# Tuning a minibinder against an archaeal tRNA-guanine(15) transglycosylase

The starting design is an 88-residue minibinder that lays a four-stranded sheet and an adjoining loop against its target, an archaeal tRNA-guanine(15) transglycosylase.

Target sequence: MKIKSRNVLRKTDEKALINDIVEAFGDASAFINKKLEHVATDEWEFIFVEGESMLFKVEGKVFPTVKGALRLNPARRRVVVDPGAVKFLINGADVMGPGVVEADPSIKEGDLVIVVEKAHGKALAIGRALVAGNEMPGKKGKAVKSIHYVGDELWNLEQK

Starting design: MSLREKVLEVLKEIREEIDENGVLSDFKIYDVSVDGSSSLLLLFYEDEGTYYLFLKLRKEGEKTTFAITSKDIDELKEAVLEEVDKFE

Computed backbone of the complex, before any changes:
Amino acid sequence: MKIKSRNVLRKTDEKALINDIVEAFGDASAFINKKLEHVATDEWEFIFVEGESMLFKVEGKVFPTVKGALRLNPARRRVVVDPGAVKFLINGADVMGPGVVEADPSIKEGDLVIVVEKAHGKALAIGRALVAGNEMPGKKGKAVKSIHYVGDELWNLEQK
Amino acid sequence: MSLREKVLEVLKEIREEIDENGVLSDFKIYDVSVDGSSSLLLLFYEDEGTYYLFLKLRKEGEKTTFAITSKDIDELKEAVLEEVDKFE
Repeated sequence: MKIKSRNVLRKTDEKALINDIVEAFGDASAFINKKLEHVATDEWEFIFVEGESMLFKVEGKVFPTVKGALRLNPARRRVVVDPGAVKFLINGADVMGPGVVEADPSIKEGDLVIVVEKAHGKALAIGRALVAGNEMPGKKGKAVKSIHYVGDELWNLEQK
Repeated sequence: MSLREKVLEVLKEIREEIDENGVLSDFKIYDVSVDGSSSLLLLFYEDEGTYYLFLKLRKEGEKTTFAITSKDIDELKEAVLEEVDKFE
């Protein structure tokens, strides 16, 4: 993955981004008084915060990366998986319903979600809900399509 | 440095934290390049006295994933090193 452009956000774009984060997650403190950059690569668009890849653009929406989710620790859009799923997540597998312990009931089909592990709530993947959150625990088949996971090419993007 | 040596280094770091504090306070993620063609991703945490370790190894395009749980960190270390030795 190769960086194509990198520019400090204009103030109007920064304000819009902060408002979107507050609306989505209720807290944008990680982004206040920080150097915010728009970074485009051959595959993804990002928002870097103090040189770290905290957010990326997915299907026209700005959402936390795994690194961003680890730092923000959002309370919303979480899908909690049992330890048996972790091995598969770090290889890019989709989340199967039997691996889901619980999920935010506000999640609707098609929503971007944060896949977290049960013991400490640490984010391990970003995905798209294939069913509503309340339908995920114990569902036969897939519950979340993996988009980005700890240890993938996006996670390994060097931040300069 | 080899994959085995780097895994040992990470496990030593984890063991020292457990010995000093009596528990791990967090979910550990180690993502390390070893020699330009080899890398490891090691996830490690504790839950109610049980240790969970997840290891992904890569070497020259080959990869393997290993998972183990145990209440005995020395058992974990032995199992992890066995898998690393099989992979190398």

In the binder's loop, D26 forms a salt bridge with target K122, and F27 nestles among target E117, H120, K122 and L124. On the sheet, I29 leans on target L70 and W155, D31 hydrogen-bonds to that tryptophan, and L41 meets target V150. Binder Y45 rests against target A119 and H120, with D47 also reaching A119. Binder F54, K56 and T65 engage the target helix bearing V86, K87, I90 and N91.

All structures here are models, and every statement about binding is a prediction drawn from a computed interface, not a measurement. Each trial modifies the working design, meaning the best one so far.

## Trial 1: I29→F/K56→R

I29→F/K56→R is predicted to weaken binding. On the first strand, F29 keeps target W155 but trades L70 for V150. On the third, R56 retains the lysine's hydrogen bond to the target I90 backbone and adds bonds to N91 and the G151 backbone, while binder A67 gains target K87. These extra contacts do not explain the decline, and neither substitution can be blamed individually.

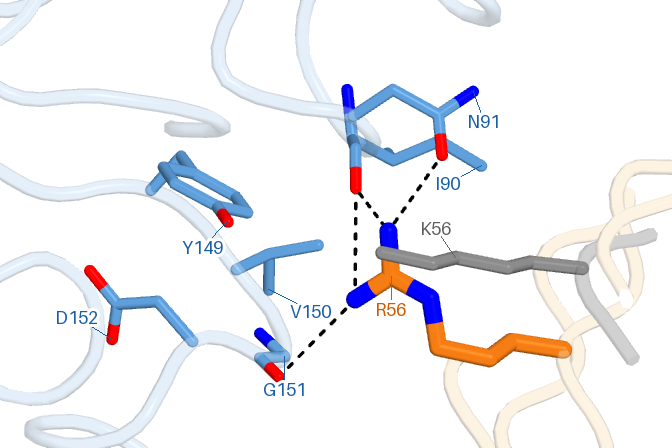
K56→R near target I90, N91 and G151, with the old side chain gray, the new one orange and target residues blue. The close-ups each come from a single predicted structure, whose polar contacts are dashed; only those that persist from model to model count as bonds in the text.

## Trial 2: L41→W/K56→E

L41→W/K56→E scores far below the working design. The model cannot place this variant reliably, so its contacts are unknown. Tryptophan may be too bulky where the second-strand leucine met target V150, and glutamate cannot donate the lysine's hydrogen bond to the target I90 backbone. Either could be responsible.

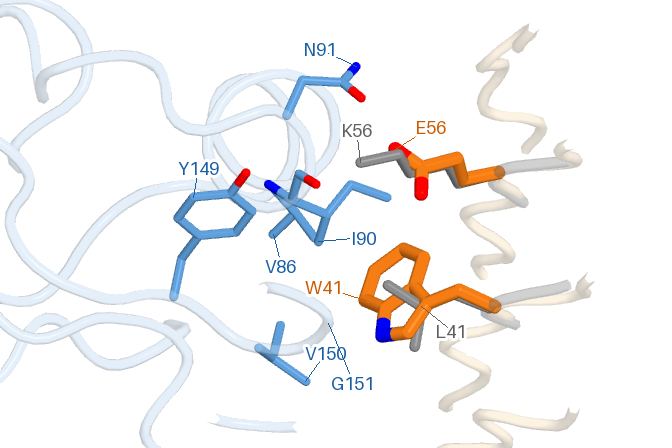
L41→W/K56→E laid onto the earlier design's pose, near target I90, N91 and V150.

## Trial 3: F27→Y

F27→Y is expected to reduce affinity. The phenylalanine sits among target E117, H120, K122 and L124, whereas the tyrosine variant has no dependable binding pose. Since only a hydroxyl is added, the site may lack room for a longer, more polar ring.

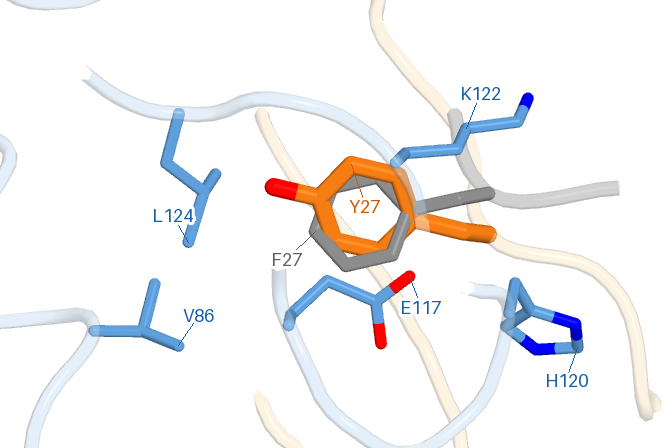
F27→Y beside target E117, H120, K122 and L124.

## Trial 4: F27→I/E46→F

With F27→I/E46→F, predicted binding is essentially unchanged, and the pair is not kept. I27 holds target E117 and K122 but lets go of H120 and L124. Position 46, on the second strand, only grazes target H120 with either side chain. Binder L43 picks up target L124, and T65 settles against I90 and N91, perhaps offsetting what the ring supplied.

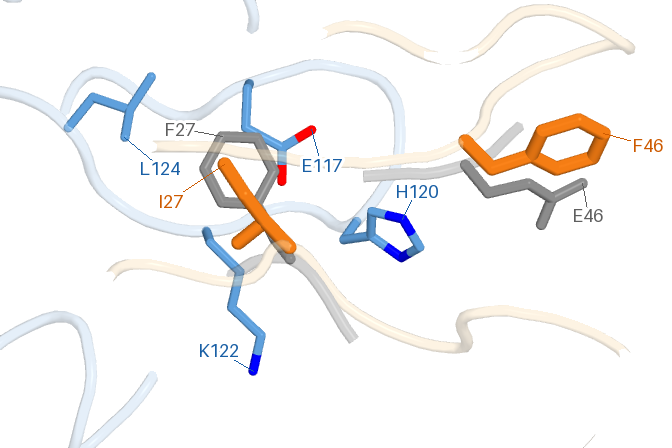
F27→I/E46→F with target E117, H120, K122 and L124.

## Trial 5: L41→H

L41→H is predicted to destabilize the complex. The leucine offers target V150 a hydrocarbon surface, and with histidine the binder's placement becomes uncertain. A polar ring probably suits this nonpolar spot poorly. As tryptophan also belonged to a lower-scoring variant, ring shape could matter too.

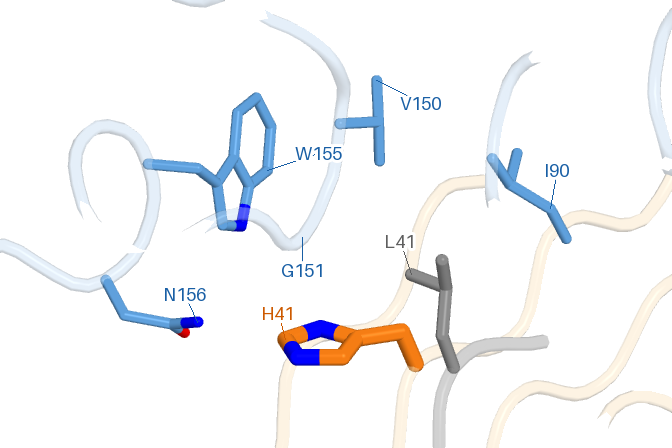
L41→H near target I90, V150 and W155.

## Trial 6: E46→Q

E46→Q is predicted to strengthen binding and joins the working design. The residue itself stays marginal, brushing target A119 instead of H120. The gains come elsewhere: binder Y45 hydrogen-bonds to the target P83 backbone, D47 meets P83, and F54 reaches I90. Removing a negative charge may help the sheet settle, although the phenylalanine tried here also removed it, in a pair that brought no net gain.

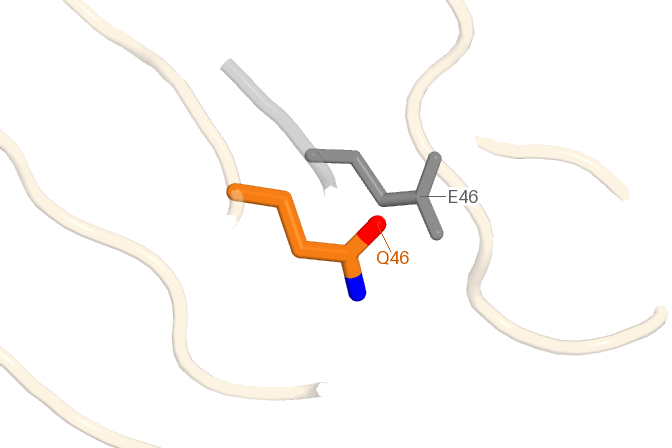
E46→Q, with no target residue close enough to be drawn.

## Trial 7: K56→D

K56→D scores below the working design. The lysine now lies against target I90 as well as bonding to its backbone, while aspartate only skims target G151. Binder F54 also loses target V86 and K87, though L43 gains I90. A short carboxylate seems ill-suited to a backbone carbonyl, which calls for a hydrogen-bond donor with some reach.

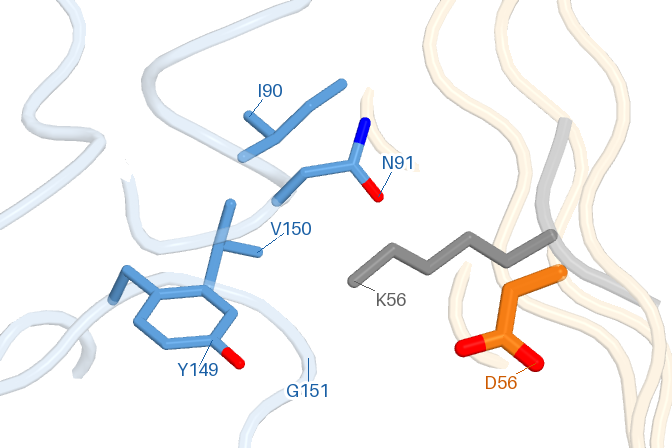
K56→D facing target I90, N91 and G151.

## Trial 8: Y52→F

Y52→F makes no appreciable difference to predicted affinity, so tyrosine stays. This third-strand residue has no consistent target contact as tyrosine, but as phenylalanine it meets target P83. The backbone of binder F27 also gains a hydrogen bond to target H120. Neither addition brings a clear benefit, and the hydroxyl appears dispensable.

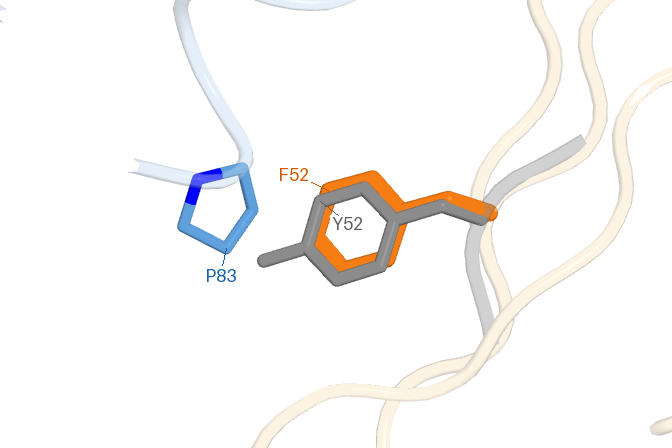
Y52→F next to target P83.

## Trial 9: D26→E/K56→F

D26→E/K56→F is expected to reduce affinity sharply. Glutamate preserves the loop's charge but loses the salt bridge to target K122, making only glancing contact with it and H120. F56 still lies against target I90 but cannot hydrogen-bond to its backbone. Binder L43 gains target V150, apparently small compensation. Polar anchors disappear at both substituted sites, so their shares of the decline cannot be separated.

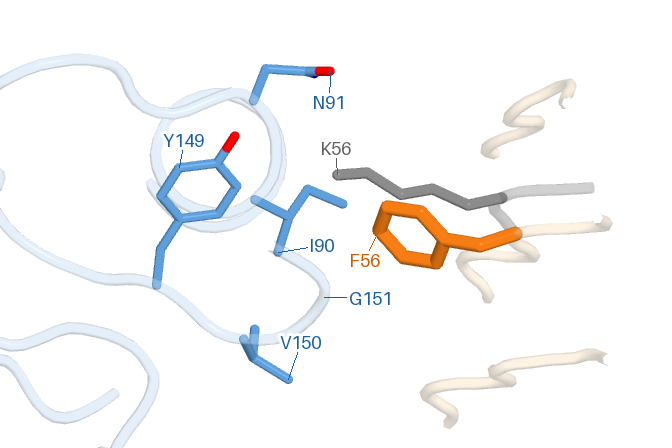
The K56→F substitution near target I90, N91 and G151.

## Trial 10: Y45→L/K56→Q

Y45→L/K56→Q is predicted to stabilize the complex, and both substitutions are carried forward. L45 gives up the tyrosine's hydrogen bond to the target P83 backbone and its contact with V86, fitting instead against P83 and E117. Q56 keeps the bond to the target I90 backbone and adds one to N91, a natural partner for an amide.

The neighbors adjust too. Binder D47 forms a salt bridge with target K118, and T65 contacts I90 and bonds to N91. Meanwhile the binder S25 backbone loses its bond to target H120, D31 no longer rests against W155, and F54 leaves I90. The new polar contacts plausibly outweigh these losses, but the credit belongs to the pair.

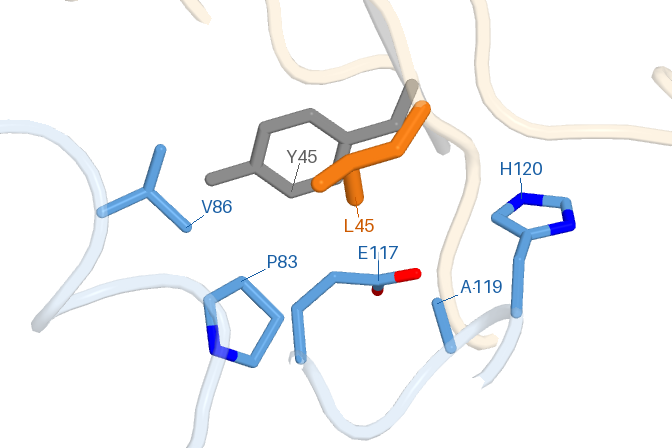
The Y45→L substitution among target P83, V86, E117, A119 and H120.

## Trial 11: I29→V

I29→V is predicted to weaken binding. In the working design the isoleucine spans target V150 and W155, whereas valine, a carbon shorter, reaches only W155. The patch seems to reward a close fit more than sheer size, since the larger phenylalanine touched both residues yet belonged to a lower-scoring pair.

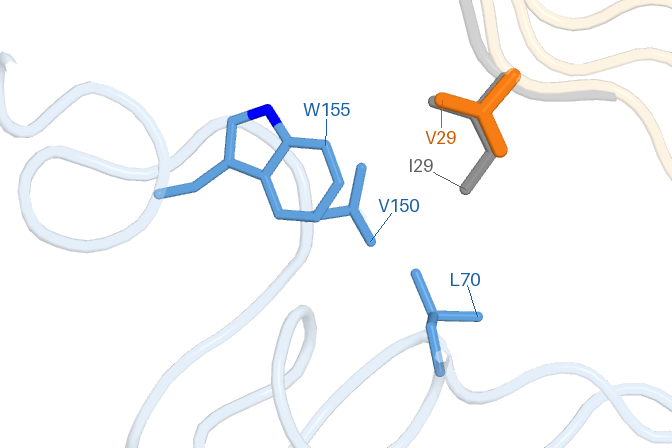
I29→V with target L70, V150 and W155.

## Trial 12: A67→S

A67→S scores below the working design. Both side chains sit against target K87 from the fourth strand, so the notable changes lie nearby. Binder Q56 loses its hydrogen bonds to target N91 and the I90 backbone, and T65 slips off I90, while L43 gains V150. The added hydroxyl may disturb how the sheet seats on the target helix.

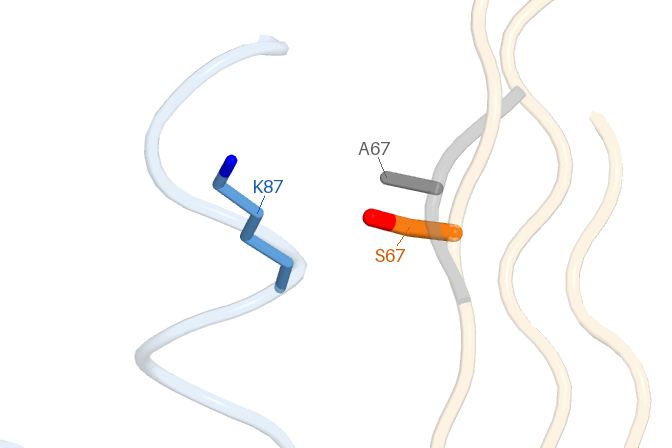
A67→S against target K87.

## Trial 13: D47→G

D47→G is predicted to destabilize the complex severely. The aspartate, on the second strand, touches target P83 and A119 and forms the salt bridge with K118. Glycine retains only a faint contact with A119, and binder Q56 loses its bond to target N91. Losing the charge pair and its surrounding contacts is the likely cause, and glycine's flexibility may also loosen the strand.

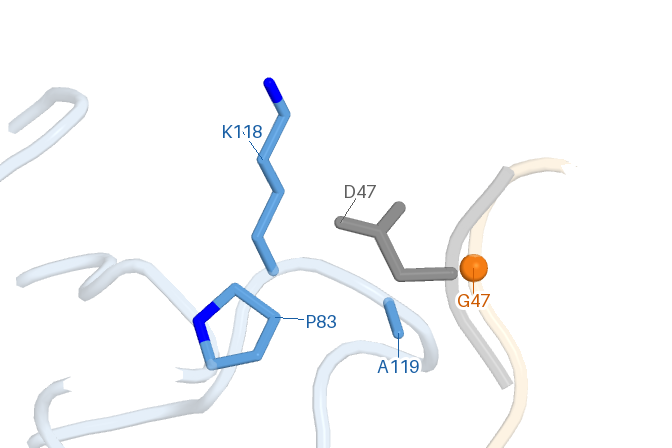
D47→G near target P83, K118 and A119.

## Trial 14: Y52→H

Y52→H scores about level with the working design and is not adopted. The tyrosine by now rests on target P83, and histidine does the same. Together with the phenylalanine result, this suggests that the position accepts aromatic rings of quite different polarity.

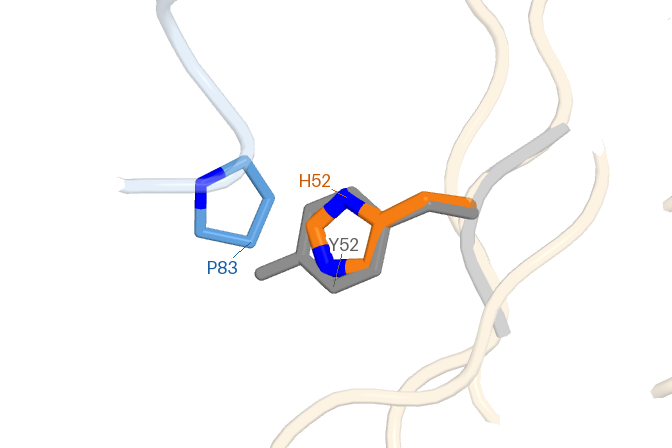
Y52→H beside target P83.

## Trial 15: Q56→L

Q56→L is expected to cause a large drop in affinity. Leucine cannot make the glutamine's hydrogen bonds to target N91 and the I90 backbone, and it hardly reaches I90 or G151. Binder L45 also loses target E117. Because the two side chains are similar in size, this single substitution points to the polar amide as the feature that matters.

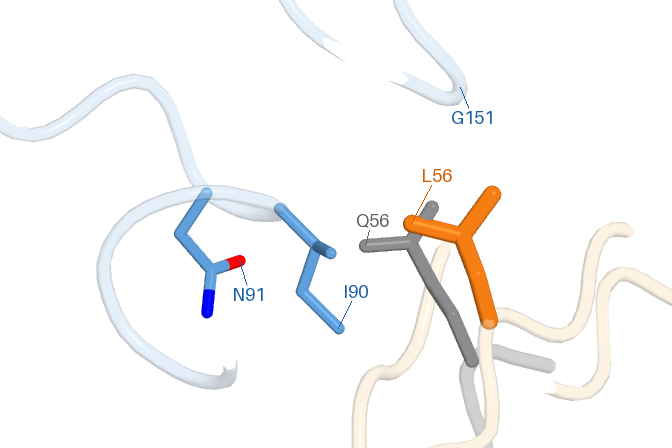
Q56→L facing target I90, N91 and G151.

## Trial 16: F27→L

F27→L is expected to enhance affinity and enters the working design. Leucine keeps target E117, H120 and K122 but releases L124. Binder L43 takes up that contact, and L41 gains target I90. A smaller side chain may let the sheet sit more snugly. Isoleucine also brought L43 onto target L124, but it lost H120 and its paired trial was neutral, so shape probably counts alongside size.

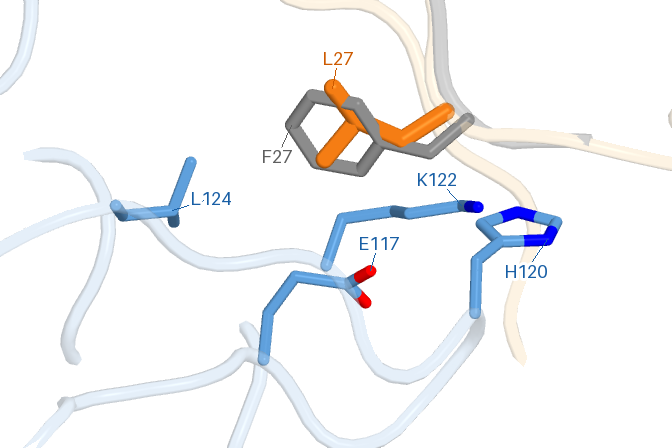
F27→L among target E117, H120, K122 and L124.

## Trial 17: I73→L

I73→L leaves predicted binding about where it was and is not kept. The position lies in the binder's second helix, and neither side chain makes a lasting target contact. Little change is expected from so conservative a swap away from the interface.

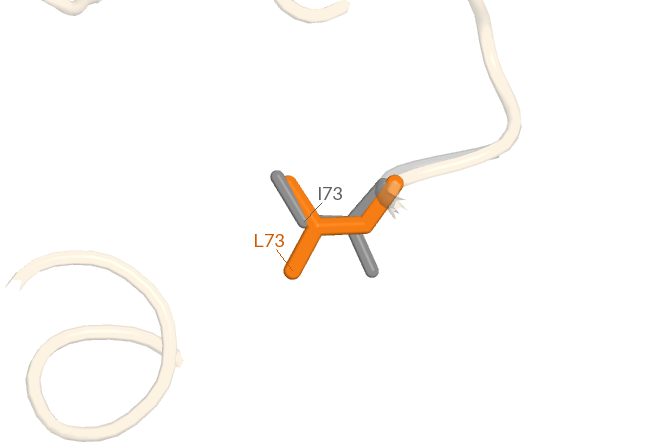
I73→L, with no target residue near enough to be shown.

## The final design

The best design carries F27→L/Y45→L/E46→Q/K56→Q. It scores far above the starting design, and its interface is modeled with confidence.

Final design: MSLREKVLEVLKEIREEIDENGVLSDLKIYDVSVDGSSSLLLLFLQDEGTYYLFLQLRKEGEKTTFAITSKDIDELKEAVLEEVDKFE

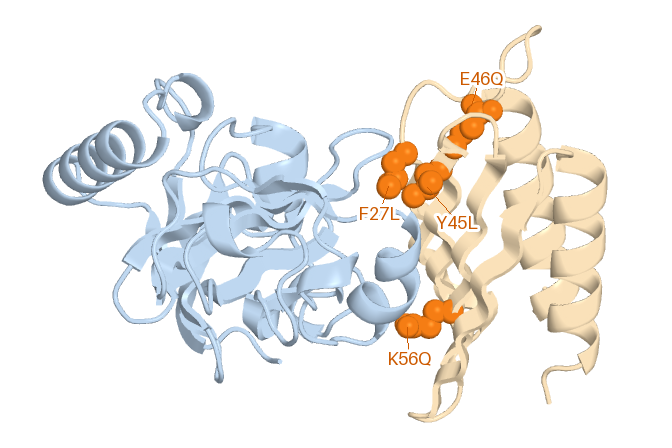
The whole final complex, with the target pale blue, the binder pale orange and the side chains that differ from the start as orange spheres.

## What this target wants from a binder

The predictions favor medium-sized aliphatic side chains across the interface. Binder L27 fits among target E117, H120 and K122, I29 spans V150 and W155, and L41 meets I90 and V150. Binder L43 covers target I90 and L124, and L45 lies against P83 and E117. Opposite target K87, alanine is preferred to serine at binder position 67. The neighboring F54, never varied, covers target V86 and K87.

Polar anchors complete the fit. At binder position 56 the predictions favor glutamine, which bonds to target N91 and the I90 backbone, supported by T65. A hydrogen-bond donor alone is no guarantee, as arginine made those bonds in a lower-scoring pair. Binder D47 and E48 pair with target K118, and D26 with K122. Position 46 does better as glutamine than as glutamate, while position 52 accepts each ring tried.

Single substitutions argue against tyrosine at binder position 27, valine at 29, histidine at 41, glycine at 47, and aspartate or leucine at 56. Phenylalanine at 29, tryptophan at 41, glutamate at 26, and arginine, glutamate or phenylalanine at 56 appeared only in lower-scoring pairs, so the case against each is less certain.